# Reshaping a minibinder for ferrous iron transport protein A

The target is ferrous iron transport protein A from *Candidatus* Methanomassiliicoccus intestinalis.

Target sequence: MGDTMLLSMAESGENVEIKRISGKDETRRHLAGMGFIEGQRVTVISELAGGLILEIRGARIAIDRGMANRIVCE

Starting binder: NKLRKEIREFIEELKKAGVSDEFIKKVVELLKKLSEKKAKEFMELVREFLKLSKDGKYYAKLIWFKSEDGDEGFNYAIKVKPPEKQ

Predicted structure:
Amino acid sequence: MGDTMLLSMAESGENVEIKRISGKDETRRHLAGMGFIEGQRVTVISELAGGLILEIRGARIAIDRGMANRIVCE
Amino acid sequence: NKLRKEIREFIEELKKAGVSDEFIKKVVELLKKLSEKKAKEFMELVREFLKLSKDGKYYAKLIWFKSEDGDEGFNYAIKVKPPEKQ
Repeated sequence: MGDTMLLSMAESGENVEIKRISGKDETRRHLAGMGFIEGQRVTVISELAGGLILEIRGARIAIDRGMANRIVCE
Repeated sequence: NKLRKEIREFIEELKKAGVSDEFIKKVVELLKKLSEKKAKEFMELVREFLKLSKDGKYYAKLIWFKSEDGDEGFNYAIKVKPPEKQ
């Protein structure tokens, strides 16, 4: 019943809020350094089979689906 | 075969977008590890990013990530030439 989802599940045009990043500390720090931190809003610009193109704080970032699977949002 | 030709064309696109030769070498190494399906998906994602970044307002930076415990993937924005100020 929760509304949480993995970032990899988001569709073009969705605006989602980062809740947490799963995985080991190094992976979490890497993604946090790119702006994927709790509370950060992210807009999905394009969704493709291999990953997503996002907008975070005015910057555009492409992320592969494997890394997007590490990001819990909404 | 067709995949090798597609990879060659993709590498030229990266060079035109200003991606460093050093980073392109890492991309080639990654592509060799991927299945054909995954390699095509990777190239398609990067191509779309390049198209969306060509309006001149964004800096693109390509980052490949490998953790100590074996997690591997990529997060990237491709660095392009800075636009002139408006």

Every structure and every change in binding described here is a computed prediction, not a measurement.

## Variant 1

Serine goes in place of the binder's Ile63, a strand residue that grazes the target's His30 and Met34. The predicted binding is comparable to that of the parent sequence (the best design so far), which stays. Serine still brushes His30, suggesting that the larger side chain adds little here.

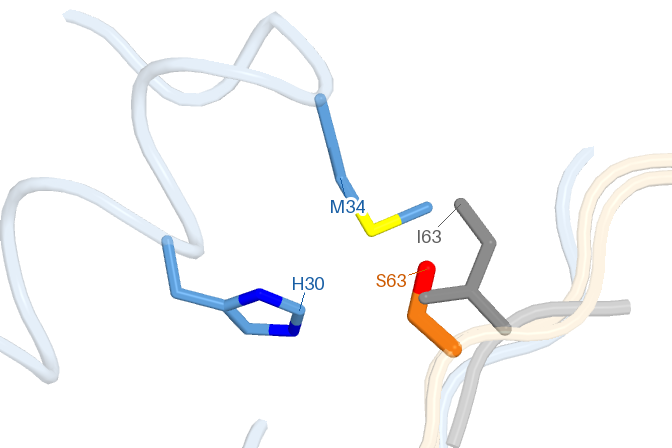
Serine (orange) in place of Ile63 (gray), with the target's His30 and Met34 (blue). In every panel, a dashed line is a polar contact in that particular model; a bond that most other predictions lack is treated as absent in the text.

## Variant 2

Lysines go in place of Glu44 and Leu45, histidine in place of Tyr58, and tryptophan in place of Phe74. The old residues meet the target's Leu48, Gly51 and Leu52, Arg60, and Asp64, respectively. The predicted consequence is a large loss, and no reliable complex emerges. A charge at the greasy position 45 is one suspect.

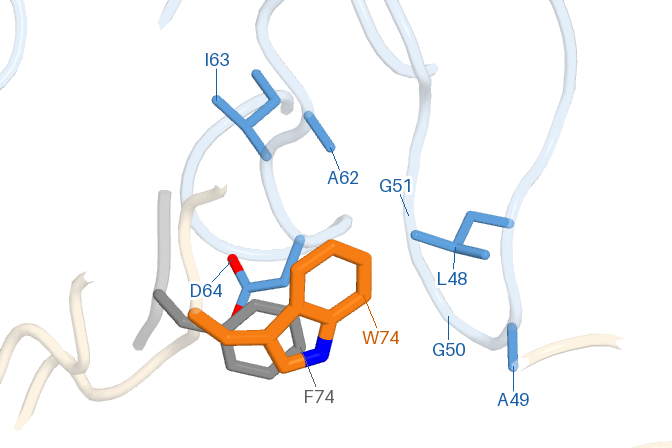
Tryptophan in place of Phe74, with target residues including Ala62, Ile63 and Asp64.

## Variant 3

Glutamate goes in place of Asp69, serine in place of Asp71, and lysine in place of Tyr76. Asp69 touches the target's Lys24, Asp71 bonds to its Thr27 and Arg70, and Tyr76 pairs backbones with its Ala62.

Predicted binding is about the same, and the parent stays. The binder shifts, and none of the new residues holds a lasting contact. Fresh contacts with the target's Ile45 and Gly58 may compensate.

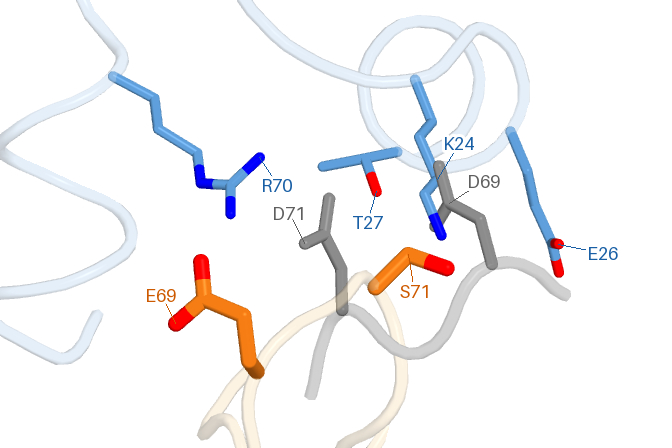
Serine in place of Asp71 and glutamate in place of Asp69, with the target's Lys24, Thr27 and Arg70.

## Variant 4

Aspartate goes in place of Glu44, tyrosine in place of Leu45, and isoleucine in place of Phe74. The first two sit on the binder's third helix, against the target's Leu48, Gly51 and Leu52; Phe74 pairs backbones with its Asp64. Predictions render this variant far less potent, with no dependable placement. Tyrosine may be too bulky, though nothing isolates it.

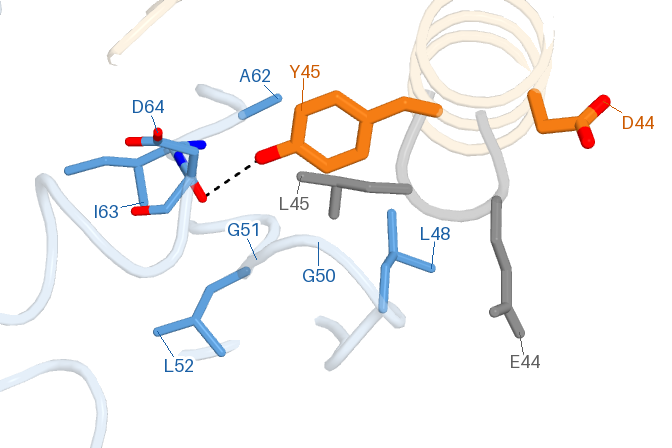
Tyrosine in place of Leu45 and aspartate in place of Glu44, with the target's Leu48, Gly51 and Leu52.

## Variant 5

Arginine goes in place of Glu44, tryptophan in place of Phe65, and methionine in place of Tyr76. The old residues touch the target's Leu48, its Glu26, Thr27, His30 and Met67, and its Ala62, respectively.

As far as predicted binding goes, the set is neutral and is not kept. Arginine loses Leu48, tryptophan retains most of the ring's contacts, and methionine preserves the bond to Ala62, which needs only backbone atoms.

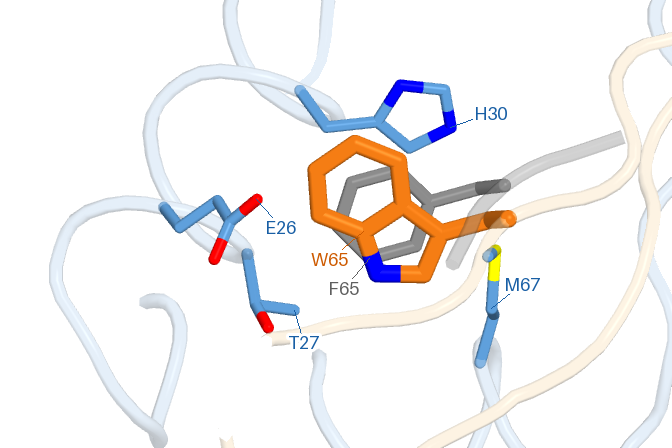
Tryptophan in place of Phe65, with the target's Glu26, Thr27, His30 and Met67.

## Variant 6

Isoleucine goes in place of Glu41, serine in place of Leu52, glutamine in place of Glu68, and tryptophan in place of Tyr76. The originals meet the target's Ala49 and Gly50, Ile53 and Arg60, Glu26, and Ala62, respectively. This binder is predicted to be a weaker hit, and its position is uncertain. Serine may cover the target's hydrophobic Ile53 poorly.

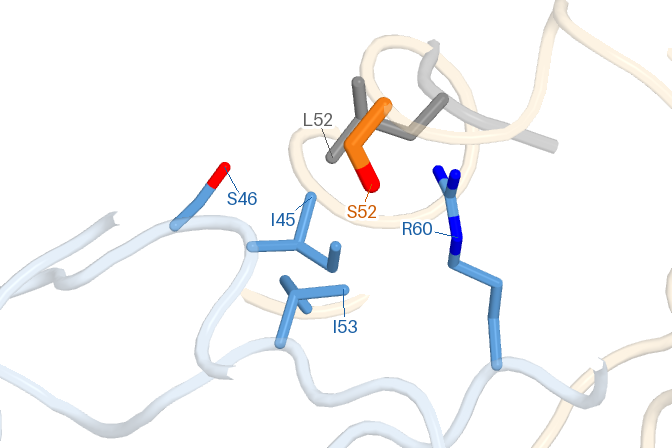
Serine in place of Leu52, with the target's Ile53 and Arg60.

## Variant 7

Arginine goes in place of Glu41, asparagine in place of Leu45, tyrosine in place of Phe65, and aspartate in place of Tyr76. The first two touch the target's stretch from Ala49 to Leu52, Phe65 its helices, and Tyr76 its Ala62. The computed result is a large loss, without a trustworthy complex. Making several hydrophobic contacts more polar at once may be too much.

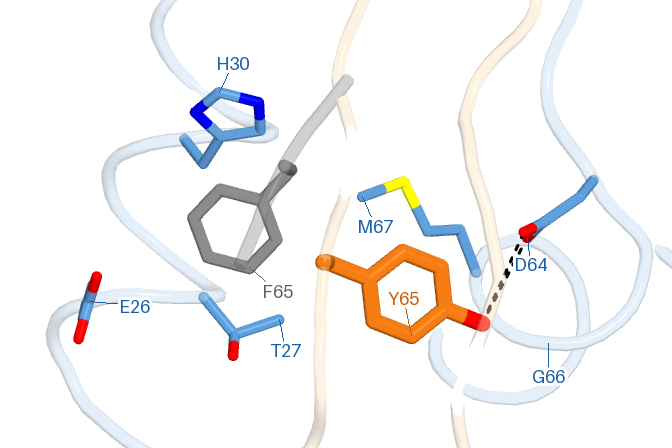
Tyrosine in place of Phe65, with the target's Thr27, His30 and Met67.

## Variant 8

Alanine goes in place of Val27, phenylalanine in place of Tyr58, and proline in place of Lys85. Only Tyr58 touches the target, at Arg60. Predicted binding is essentially unchanged, so the parent stays. Phenylalanine keeps Arg60 and also reaches the target's Ala59, so the hydroxyl appears dispensable.

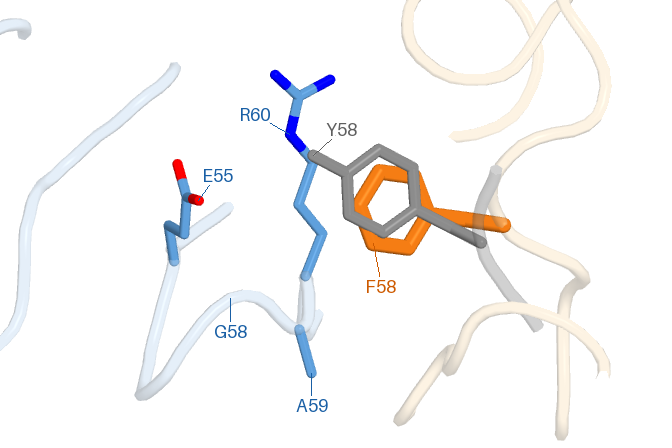
Phenylalanine in place of Tyr58, with the target's Ala59 and Arg60.

## Variant 9

Aspartate goes in place of Glu41, arginine in place of Phe49, and glutamate in place of Asp69. Phe49 rests on the target's Ile53, Arg60, Ile61 and Ala62, while Glu41 and Asp69 touch target loops. The variant is predicted to be far less potent and finds no convincing placement. Arginine plausibly suits neither this hydrophobic patch nor the positive Arg60 beside it.

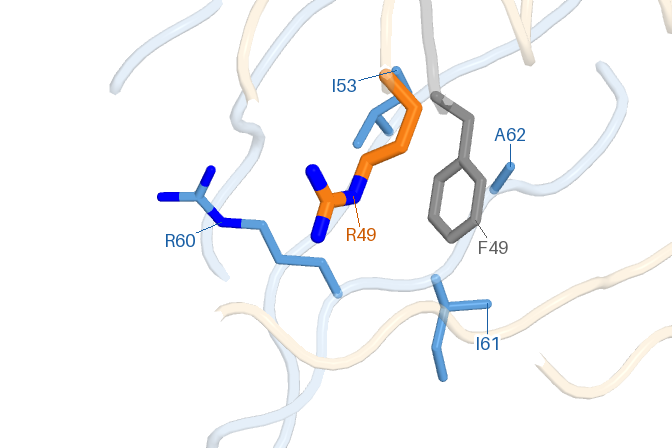
Arginine in place of Phe49, with the target's Ile53, Arg60, Ile61 and Ala62.

## Variant 10

Serine goes in place of Glu72, aspartate in place of Asn75, and leucine in place of Val80. Glu72 grazes the target's Met67, Asn75 hydrogen-bonds to its His30 and touches Met34, and Val80 has no lasting contact. For predicted binding the combination is beneficial, and it becomes the parent sequence.

The binder's second strand slides by two residues: Tyr76 now pairs with the target's Asp64, and Leu80 with its Arg60. Asp75 forms a salt bridge with the target's Arg70, despite lying near the like-charged Asp64, while Ser72 sits free. The new pairing may explain the gain, but no single substitution can be credited.

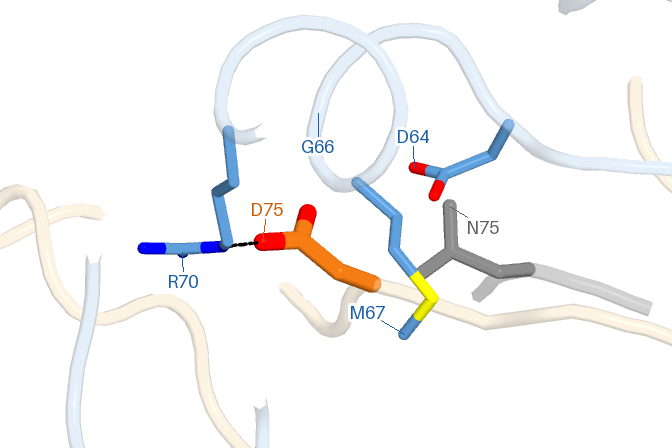
Aspartate in place of Asn75, with the old binder laid onto the new pose and the target's Asp64, Gly66, Met67 and Arg70.

## Variant 11

Alanines go in place of Leu45 and Lys79, and aspartate in place of Glu68. Leu45 now touches the target's Gly51, Ile53 and Ala62, Lys79 touches its Ile61, and Glu68 bonds to its Lys24, Thr27 and Arg70. The prediction is a far weaker hit with no settled arrangement. The small alanines probably leave hydrophobic surface uncovered.

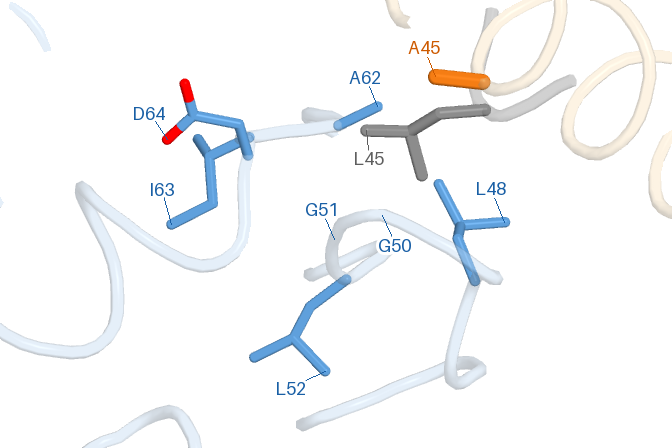
Alanine in place of Leu45, with target residues including Gly51 and Ala62.

## Variant 12

Valine goes in place of Ala17, isoleucine in place of Leu45, threonine in place of Ile63, and serine in place of Ala77. Ala17 has no steady contact, Leu45 covers the target's Gly51, Ile53 and Ala62, and the other two share its Met34.

A large loss is predicted. Ile45 meets the target's Leu48 and Gly50 instead, Thr63 and Ser77 let go of Met34, and the backbone pairing with Asp64 breaks. The cost is probably shared.

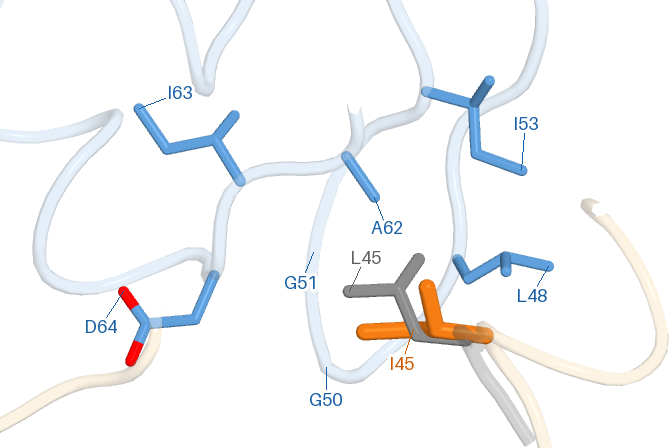
Isoleucine in place of Leu45, with the target's Leu48, Gly50, Ile53 and Ala62.

## Variant 13

Phenylalanine goes in place of Leu45, leucine in place of Phe65, and proline in place of Asp75. Leu45 lies by the target's Ile53, Phe65 by its Thr27 and Met67, and Asp75 bridges to its Arg70. These make predicted binding much weaker, leaving no credible complex. Proline could distort the pairing strand, and phenylalanine could crowd position 45.

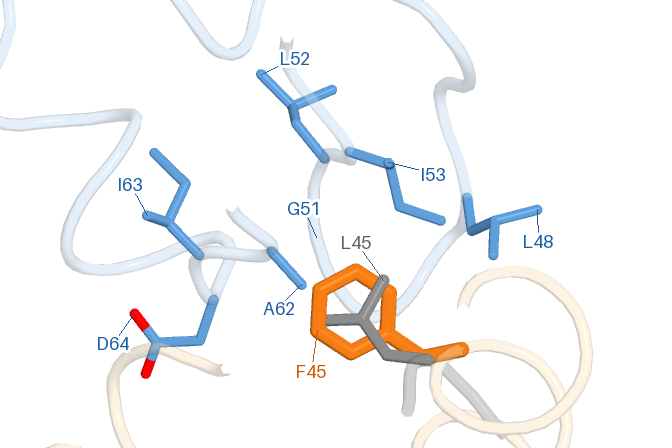
Phenylalanine in place of Leu45, with the target's Gly51, Ile53 and Ala62.

## Variant 14

The only substitution is isoleucine in place of Leu45, which contacts the target's Gly51, Ile53 and Ala62. It is predicted to render the binder less potent.

Isoleucine again moves toward the target's Leu48 and Gly50, and Tyr76 loses its hydrogen bonds to the target's Asp64. Since the two side chains are isomers, shape is the likely cause: isoleucine branches closer to the backbone. The loss is smaller than in variant 12, so the other substitutions there probably hurt too.

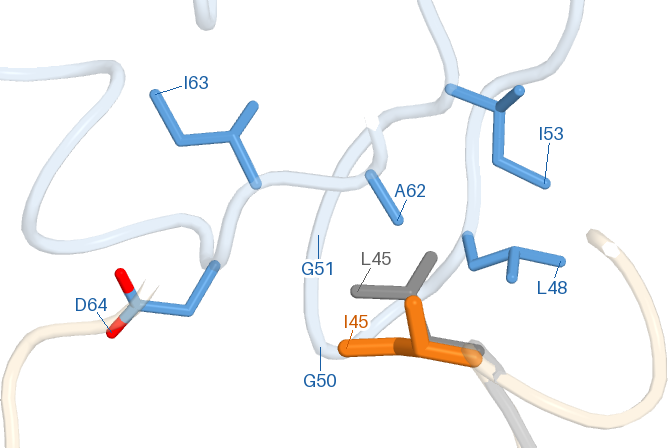
Isoleucine alone in place of Leu45, with the target's Leu48, Gly50, Ile53 and Ala62.

## Variant 15

Tyrosines go in place of Glu44 and Phe74, lysine in place of Leu52, and tryptophan in place of Glu68. Glu44 and Phe74 graze the target's Leu48 and Asp64, Leu52 meets its Ile53 and Arg60, and Glu68 bonds to its Lys24, Thr27 and Arg70.

In prediction, the set is strongly detrimental. Tryptophan loses all of Glu68's contacts while the other positions keep theirs, which points toward the missing acid.

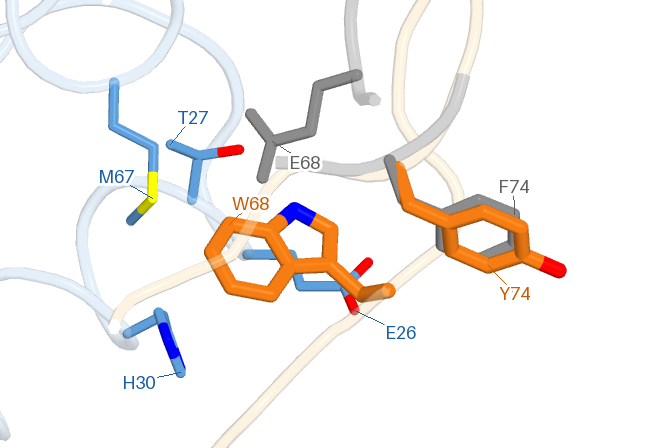
Tryptophan in place of Glu68 and tyrosine in place of Phe74, with the old binder laid onto the new pose and the target's Thr27, His30 and Met67.

## Variant 16

Glutamate goes in place of Tyr76, which leans on the target's Asp64 and pairs with its backbone. The modelled binder is a weaker hit. It shifts, Glu76 makes no lasting contact, and Asp75 loses its salt bridge to the target's Arg70. Repulsion from Asp64 is a plausible cause.

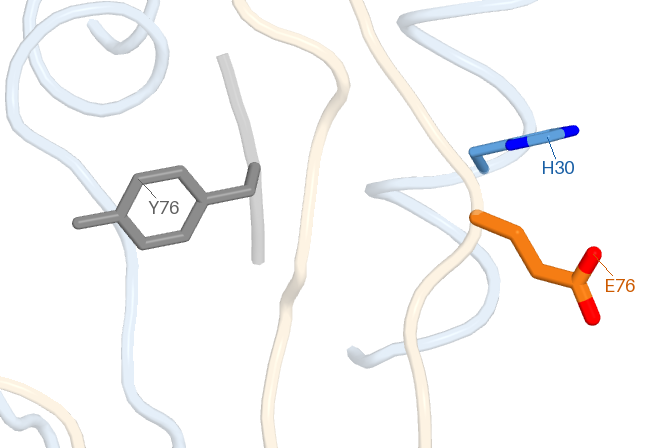
Glutamate in place of Tyr76, with the old binder laid onto the new pose and the target's His30.

## Variant 17

Glutamate goes in place of Tyr59, aspartates in place of Glu68 and Pro82, and valine in place of Lys79. Glu68 bonds to the target's Lys24, Thr27 and Arg70, Lys79 touches its Ile61, and the others have no steady contact. The predicted consequence is a gain, and this becomes the parent sequence.

Asp68 preserves those bonds, though Asp75 gives up the target's Arg70. Valine, well suited to strands, reaches the target's Met34 as well as Ile61, and its neighbours Ile78 and Leu80 add packing. Better hydrophobic contact may explain the gain, although valine is not tested alone.

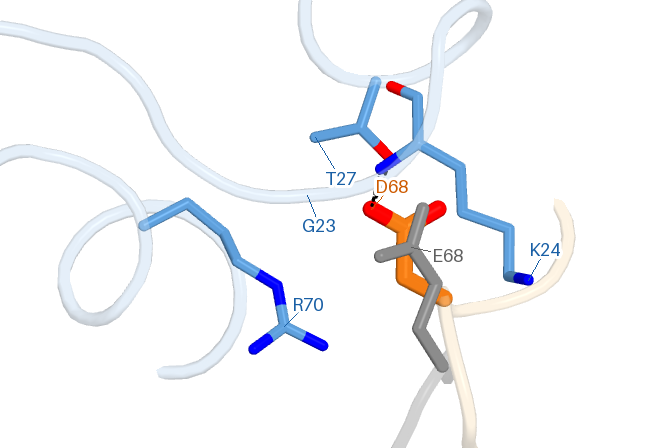
Aspartate in place of Glu68, with the target's Gly23, Lys24, Thr27 and Arg70.

## Variant 18

Leucine goes in place of Phe49, the helix residue against the target's Ile53, Arg60, Ile61 and Ala62. This makes predicted binding stronger, and it is carried forward. Leucine gives up Ile61 but keeps the rest, and the binder's Leu45 gains the target's Leu48. A smaller hydrophobic side chain may let the helix settle better.

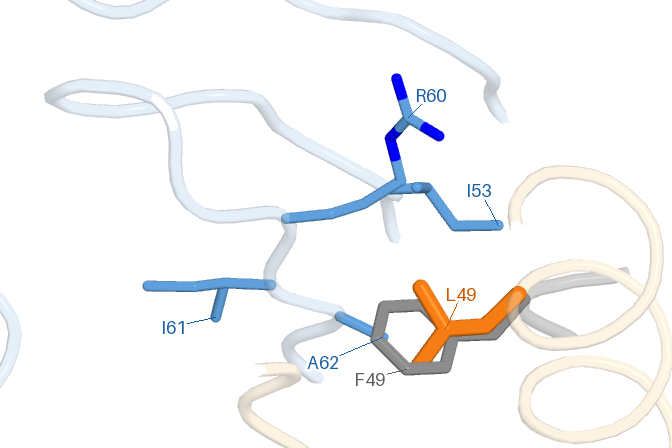
Leucine in place of Phe49, with the target's Ile53, Arg60, Ile61 and Ala62.

## Variant 19

Threonine goes in place of Ala77, which sits against the target's Met34 and Met67. It is predicted to render the binder less potent, so the parent stays. Threonine adds a hydrogen bond to the target's His30 and touches its Ile63, while Asp75 slips off its Asp64. The extra contacts do not explain the loss; a polar group may be unwelcome between the methionines.

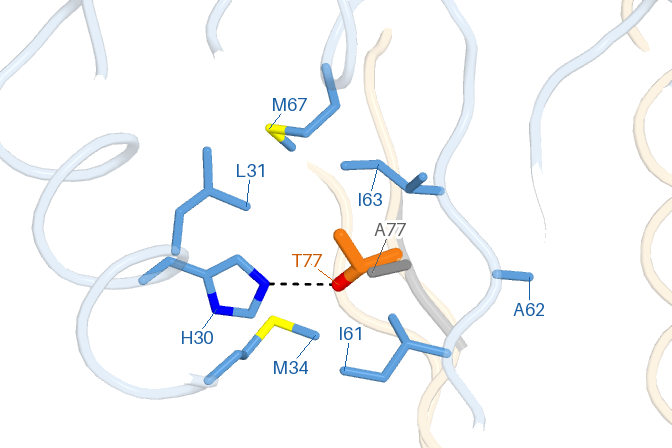
Threonine in place of Ala77, with the target's His30, Met34, Ile63 and Met67.

## What this target wants

The best design is variant 18, which includes the substitutions of variants 10 and 17. It is predicted to bind far better than the starting binder, with a confidently modelled interface.

Final binder: NKLRKEIREFIEELKKAGVSDEFIKKVVELLKKLSEKKAKEFMELVRELLKLSKDGKYEAKLIWFKSDDGDSGFDYAIVLKDPEKQ

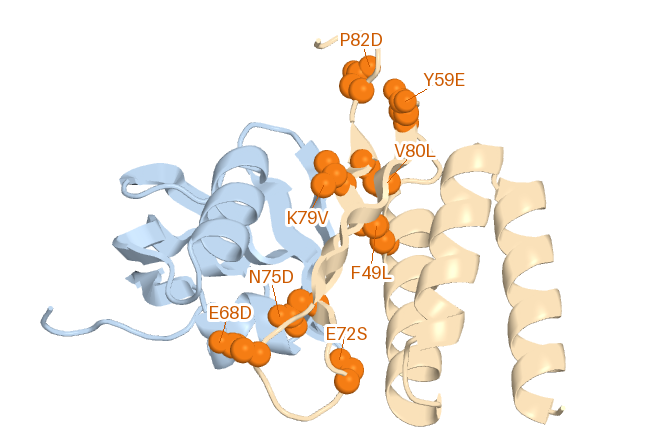
The final complex, with the target in pale blue, the binder in pale orange and the substituted side chains as orange spheres.

The predictions favor a binder strand whose positions 76, 78 and 80 pair with the backbone of the target's Asp64, Ala62 and Arg60. Between them, small hydrophobic side chains, Ala77 and Val79, cover the target's Met34, Met67 and Ile61.

On the binder's helix, leucines at 45, 49 and 52 surround the target's Ile53. Position 45 looks especially particular: every variant that changes it is predicted to bind worse, although only isoleucine is tested alone. Near the target's helices, the favored design keeps an aromatic ring at 65 and an acid at 68 facing Arg70.

The predictions argue against an acid at 76, a hydroxyl at 77 and, less directly, a charge at 45 or 49 or the loss of the acid at 68.